Interviewer: The target is a tyrosinase copper-binding domain-containing protein from Alphaproteobacteria.

Target sequence: MKSQETGWLGNMLGWGQRRQMQTCEVLYASAVEMARDPAFFADHGVADNVDGRFDALALVVSLVMRRLNSCGDAGAALSQELFDTMFADMDLSLREMGAGDIGVAKRVRVMAEAFMGRLDAYTAALDDADRKALAAALERNLLRGEETASEGLIDFVFRLERRIAALGDDLLLSGRLTQ

Starting minibinder: NEAEVILEMFGVYLIFKNGSYTKEDREILVKKYEKFKEFLEKTEATEYDKAVLEKIKEEIEKLK

Structure prediction before any mutation:
Amino acid sequence: MKSQETGWLGNMLGWGQRRQMQTCEVLYASAVEMARDPAFFADHGVADNVDGRFDALALVVSLVMRRLNSCGDAGAALSQELFDTMFADMDLSLREMGAGDIGVAKRVRVMAEAFMGRLDAYTAALDDADRKALAAALERNLLRGEETASEGLIDFVFRLERRIAALGDDLLLSGRLTQ
Amino acid sequence: NEAEVILEMFGVYLIFKNGSYTKEDREILVKKYEKFKEFLEKTEATEYDKAVLEKIKEEIEKLK
Repeated sequence: MKSQETGWLGNMLGWGQRRQMQTCEVLYASAVEMARDPAFFADHGVADNVDGRFDALALVVSLVMRRLNSCGDAGAALSQELFDTMFADMDLSLREMGAGDIGVAKRVRVMAEAFMGRLDAYTAALDDADRKALAAALERNLLRGEETASEGLIDFVFRLERRIAALGDDLLLSGRLTQ
Repeated sequence: NEAEVILEMFGVYLIFKNGSYTKEDREILVKKYEKFKEFLEKTEATEYDKAVLEKIKEEIEKLK
């Protein structure tokens, strides 16, 4: 292993692995930007506070994961990476504060189950184009039972879904959510 | 239920990391801190939960 320098350079040149992780990070950043669309808050009754902002982000990430899961094995892998990216920075920061690995793994599983519940509800409604089911999912998960889902909000979410569905597989798998 | 509260708690933390909160959020964050603290007292809080709760408290103080 005289190539310790090569192995060490491989770690430094892990820019390629960073670029793959940055693909899902670029995708996540695009989802964050999409979730900041003022229409959520100004037009469609999503609370413009920490709750509404998280719920809008969770919705957009759910829509992107749904689309990725339709792209075969590569899409499913990137979907998992996107989910992990959403929570990875939190995990690292908490470990730096002294949180133990035992607590982290347990909580990640619980959060994953809760998030997947939202994804499943949105997916079922969107797969059937069921406006009533989508309204119920939005009322529960985006509006936290404080507002009814307006027809405008429902239409807005279908438009977001159509924008994401219209992305070519290659574009999506490169981490892009726009034209 | 328990899973939804846990997701809510870590969702608050995620929004701190994204920089998507303002001084106008402070009052709701204080209420959430008390809700999460009470929730964790009724359950078996992990060291992870305690670290998240402390971080939320720290961020609330920054908003003064």

All structures and binding effects here are computed, not measured.

What happens with E8->D + F10->I in the binder's first helix?

Designer: The pair is predicted to bind worse, so the start remains the running best. D8 keeps the salt bridge to target R144. I10 still meets target M90 and M111 but trades R107 for F87. Isoleucine may fill this space less well than a ring, though neither mutation is isolated.

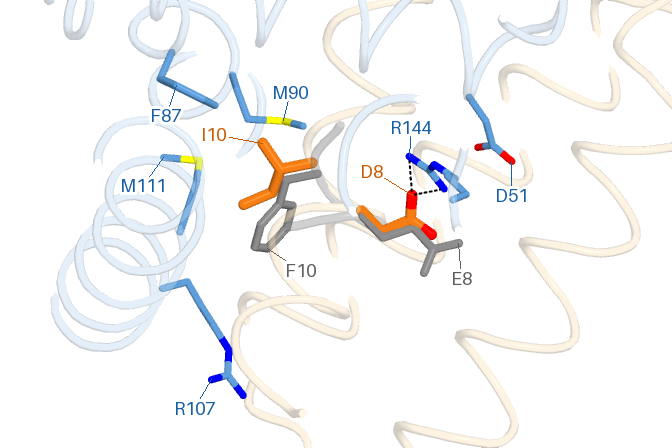
E8->D + F10->I near target D51, M90, M111 and R144, with old side chains gray, new ones orange and target residues blue. In every panel, a dashed line is a polar contact in that particular model; the text counts only contacts that most of the models share.

Interviewer: What about K32->A, in the second helix?

Designer: Predicted affinity falls sharply, and K32 stays. The lysine forms a salt bridge with target D51, despite the positive R144 nearby. With alanine, the binder cannot be placed reliably, which suggests that the bridge helps anchor it.

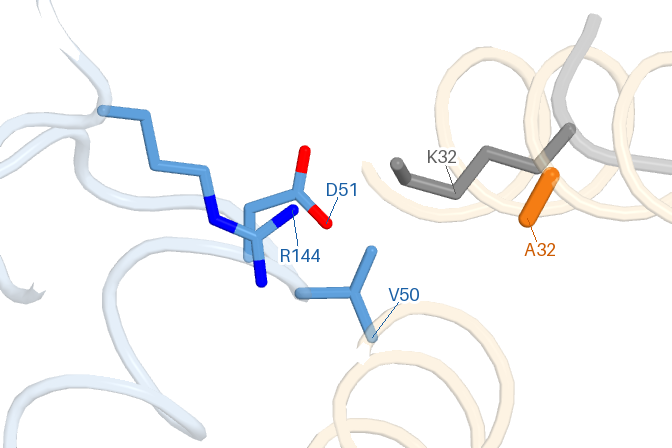
K32->A, overlaid on the earlier pose, near target V50, D51 and R144.

Interviewer: And I15->M, in the first helix?

Designer: It is predicted to bind better and becomes the running best. Both side chains rest against target V50, R53 and F54. Flexible, unbranched methionine may simply fit that surface more comfortably.

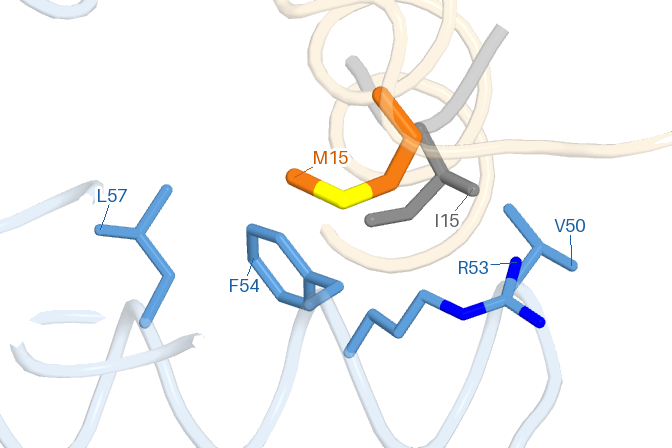
I15->M beside target V50, R53, F54 and L57.

Interviewer: How does E4->K + M15->Y + Y48->R fare?

Designer: It is strongly disfavored by the calculation and is dropped. K4 has no lasting target contact, and Y15 hydrogen-bonds to target R53 but loses F54. In the third helix, R48 gains a salt bridge to target D91 while leaving R107 and M111. The new polar contacts may not repay the lost packing, but no single mutation can be blamed.

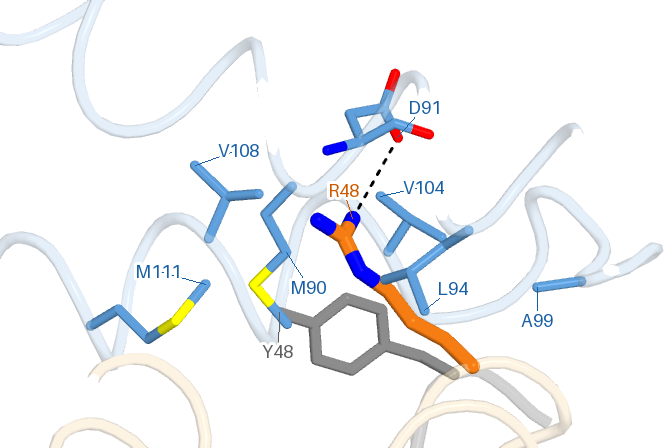
Y48->R among target M90, D91, L94, V104 and M111.

Interviewer: What does N18->S do at the end of the first helix?

Designer: It is predicted to be harmless, but brings no gain and is not kept. N18 hydrogen-bonds to target Y28 and, through a backbone contact, R36. Serine only grazes R36, so those bonds appear dispensable.

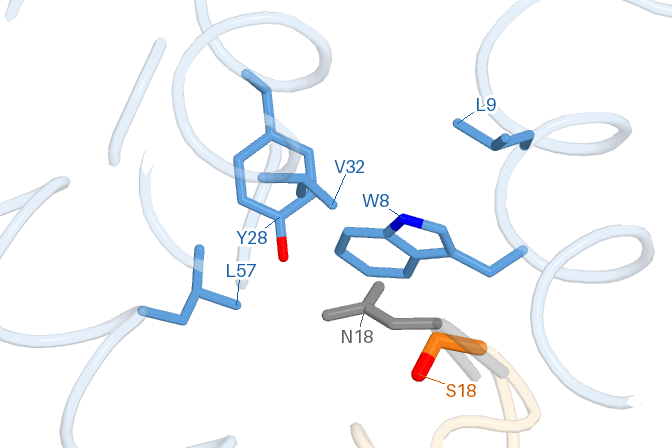
N18->S with target W8, L9, Y28, V32 and L57.

Interviewer: And K23->G, in the second helix?

Designer: Predicted affinity is essentially unchanged, so K23 stays. Neither residue holds a contact with the target. Glycine can destabilize a helix, but no clear cost shows here.

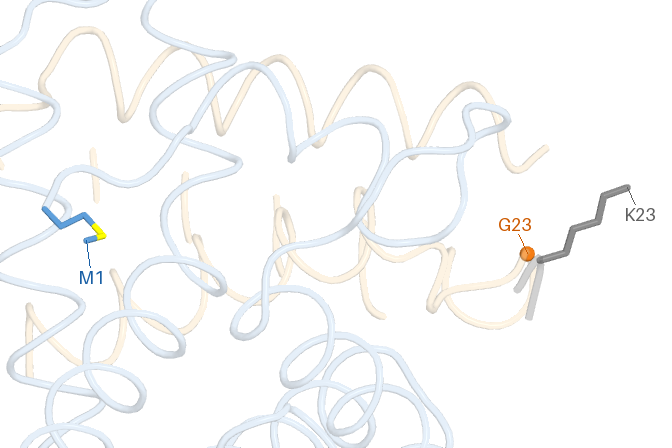
K23->G with target M1.

Interviewer: What comes of L29->Q, in the same helix?

Designer: The variant is predicted to bind much more weakly and is discarded. Glutamine still touches target V50, but binder D25 loses both its packing against V50 and its hydrogen bond to that residue's backbone. Leucine probably gives the valine a nonpolar partner and holds the neighboring contacts in place.

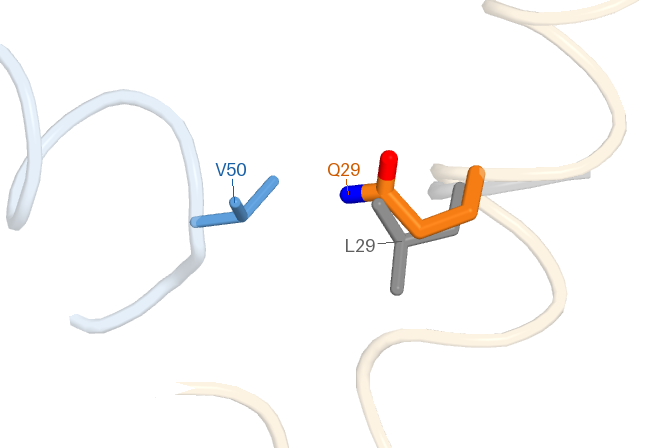
L29->Q beside target V50.

Interviewer: What about I28->V + Y48->D?

Designer: This step is predicted to be harmful and is not kept. V28 settles against target N49, which I28 only brushed. D48 meets target A99 and hydrogen-bonds to the V104 backbone, but loses L94, R107 and M111. A small, charged residue may cover this largely nonpolar patch poorly, though V28 could share the blame.

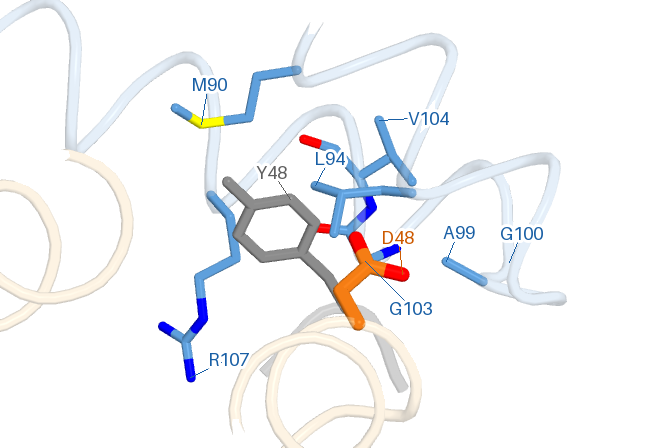
Y48->D near target L94, A99, V104 and R107.

Interviewer: And A3->I, early in the first helix?

Designer: The calculation disfavors it, so A3 stays. Isoleucine packs against target V110 and A114, which alanine scarcely reaches. That looks like a reasonable hydrophobic match, and the contacts do not explain the loss.

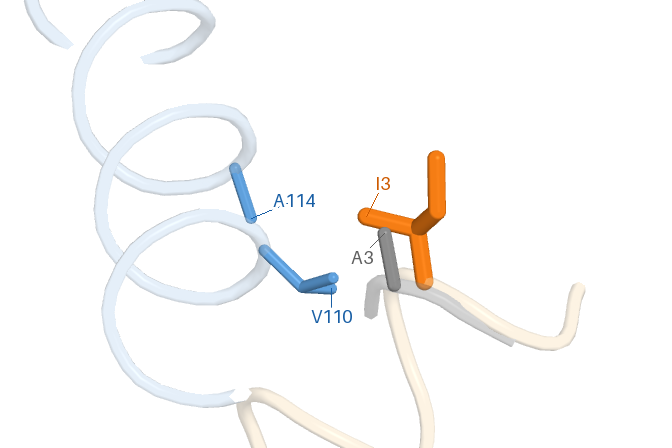
A3->I beside target V110 and A114.

Interviewer: How does F16->I + E27->D + V30->I turn out?

Designer: Predicted affinity rises, and all three join the running best. These positions in the first two helices make no persistent target contact before or after. Elsewhere, binder F10 gains target F54, and binder I28 gains target N49. The helices may sit a little differently, but the credit cannot be divided.

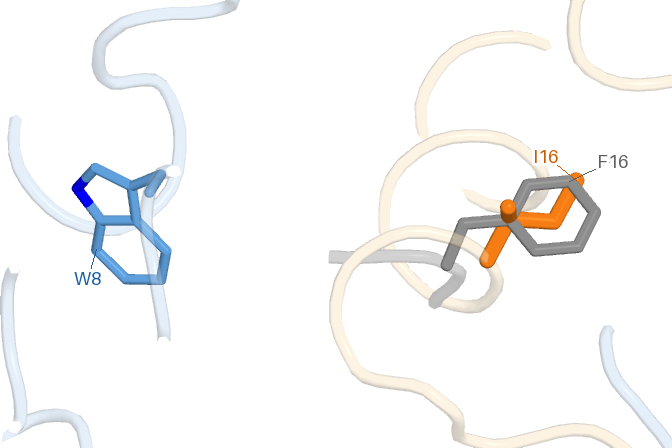
F16->I with target W8.

Interviewer: What about Y13->E + D25->E?

Designer: The pair is predicted to bind about as well and is not adopted. E13 gives up the tyrosine's contact with target M90 and only skims D89. E25 preserves the salt bridge to target R53 and the hydrogen bond to the V50 backbone, while its packing moves to N49. Either acid seems able to make those links.

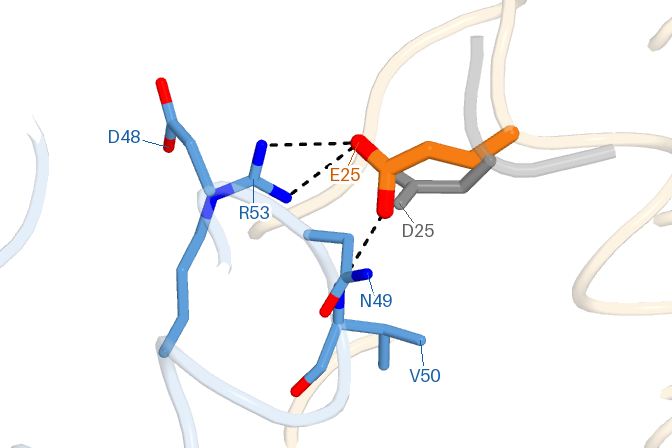
D25->E near target D48, N49, V50 and R53.

Interviewer: And F10->Y?

Designer: Predicted affinity holds about level, so F10 stays. Tyrosine keeps target M90 and M111 and exchanges F54 and F87 for R107. The site appears to accept either ring, perhaps shifting it to accommodate the hydroxyl.

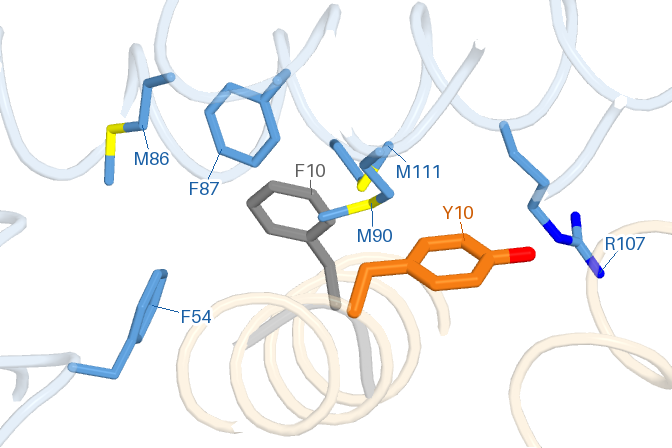
F10->Y among target F54, F87, M90, R107 and M111.

Interviewer: What does I6->E do in the first helix?

Designer: It is predicted to bind more weakly and is set aside. Isoleucine lies against target R107, V110 and M111. Glutamate forms a salt bridge with R107 but loses the other two, suggesting that nonpolar coverage matters more here than pairing charges.

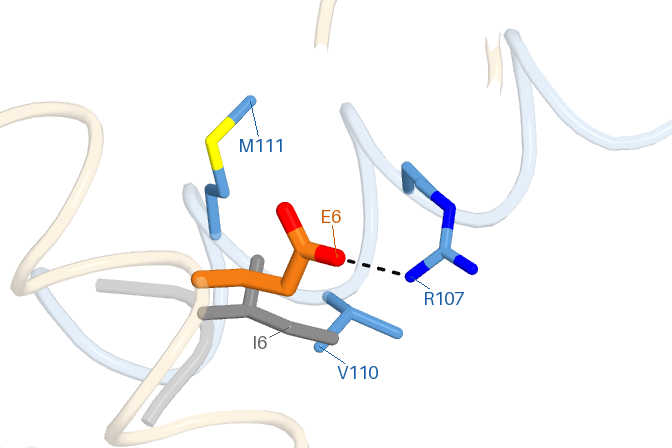
I6->E beside target R107, V110 and M111.

Interviewer: How about L7->F + G19->A + E47->D?

Designer: This step is disfavored by the calculation, leaving the running best unchanged. F7 adds target M111 to the leucine's contacts, loop residue A19 grazes target R36, and position 47 moves from target M97 to A99. Meanwhile, binder E4 and E8 lose their salt bridges to target R140 and R144, and binder F10 loses target F54. The larger ring may displace the first helix, though its effect is not isolated.

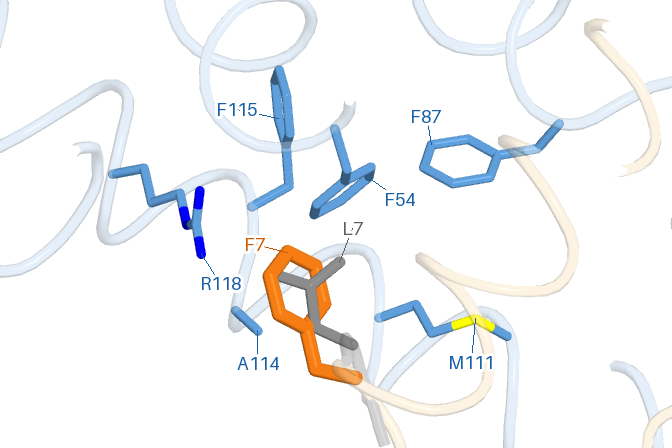
L7->F among target F54, M111, A114, F115 and R118.

Interviewer: And L40->Y + T46->R, in the second helix and the following loop?

Designer: Predicted affinity falls, and neither is kept. Both original residues lightly touch target R107, while neither replacement stays in contact with the target. Such faint contacts offer little explanation.

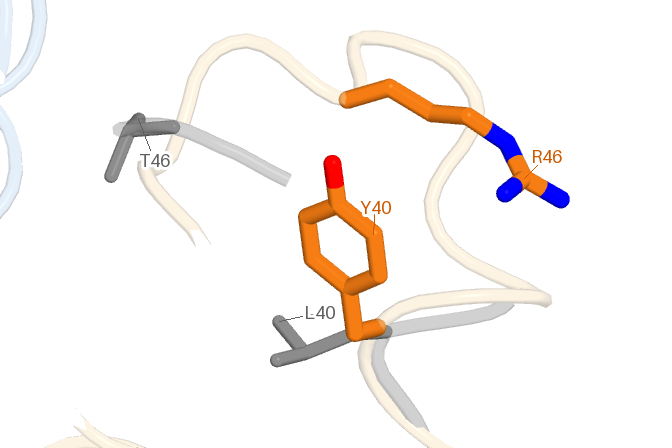
L40->Y + T46->R, with the old binder overlaid on the new pose and no target residue near enough to draw.

Interviewer: What happens with E8->R + S20->Y?

Designer: Together they are predicted to bind more tightly, and both are carried forward. In the first loop, Y20 loses serine's hydrogen bond to target R36 but packs against R36 and R53, keeping the backbone bond to R53. Aromatic rings often lie well against arginines. R8 replaces the salt bridge to target R144 with packing, despite the positive charges of R144 and R118, and binder E4 switches its bridge from target R140 to R118. Either mutation, or both, could supply the gain.

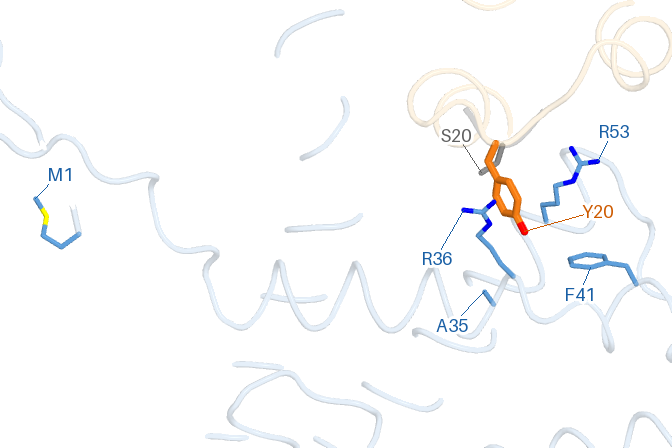
S20->Y near target A35, R36, F41 and R53.

Interviewer: And L7->I + K17->L?

Designer: That combination is predicted to bind far worse and is rejected. I7 loses target F87 but keeps the leucine's other partners. L17 touches target M90 and S93, giving up lysine's packing against D89 and its hydrogen bond to that residue's backbone. Altered branching at 7 and the missing amine at 17 are both plausible causes.

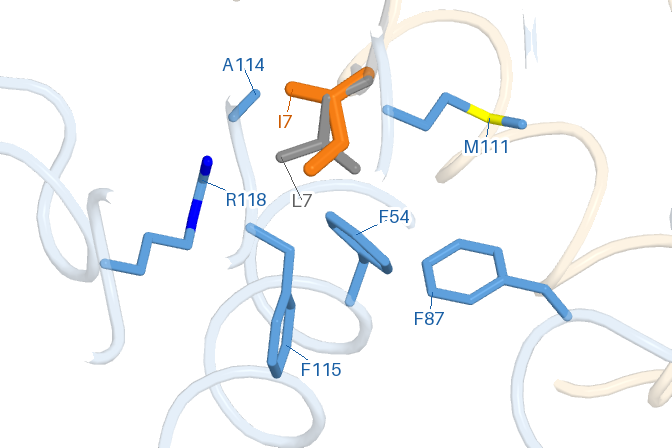
L7->I among target F54, F87, A114, F115 and R118.

Interviewer: Which design is best overall?

Designer: The one carrying E8->R + I15->M + F16->I + S20->Y + E27->D + V30->I. It is predicted to bind far better than the start, with a confidently modelled interface.

Final sequence: NEAEVILRMFGVYLMIKNGYYTKEDRDILIKKYEKFKEFLEKTEATEYDKAVLEKIKEEIEKLK

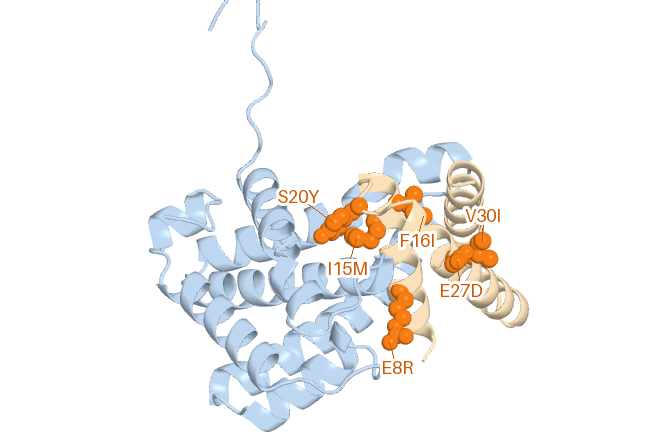
The final complex, with the target pale blue, the binder pale orange and side chains that differ from the start as orange spheres.

Interviewer: What does this target want from a binder?

Designer: The predictions favor a hydrophobic face on the first helix, where binder I6, L7, F10, L14 and M15 cover a target surface that includes F54, F87, M90 and M111. Position 6 prefers isoleucine to an acid, 10 accepts phenylalanine or tyrosine, and 15 prefers methionine to isoleucine.

The strongest single-mutation evidence lies in the second helix: keep nonpolar L29 against target V50 and positive K32 beside target D51. An acid at binder position 25 adds links to target V50 and R53.

On evidence from combined mutations only, the predictions also favor leucine at 7, lysine at 17 by target D89, tyrosine at 20 against target R36 and R53, and tyrosine at 48 over target L94 and V104.

They argue against trading nonpolar packing for a salt bridge, and against assuming that more bulk helps: at binder positions 3 and 7, larger side chains add contacts in designs whose predicted affinity falls.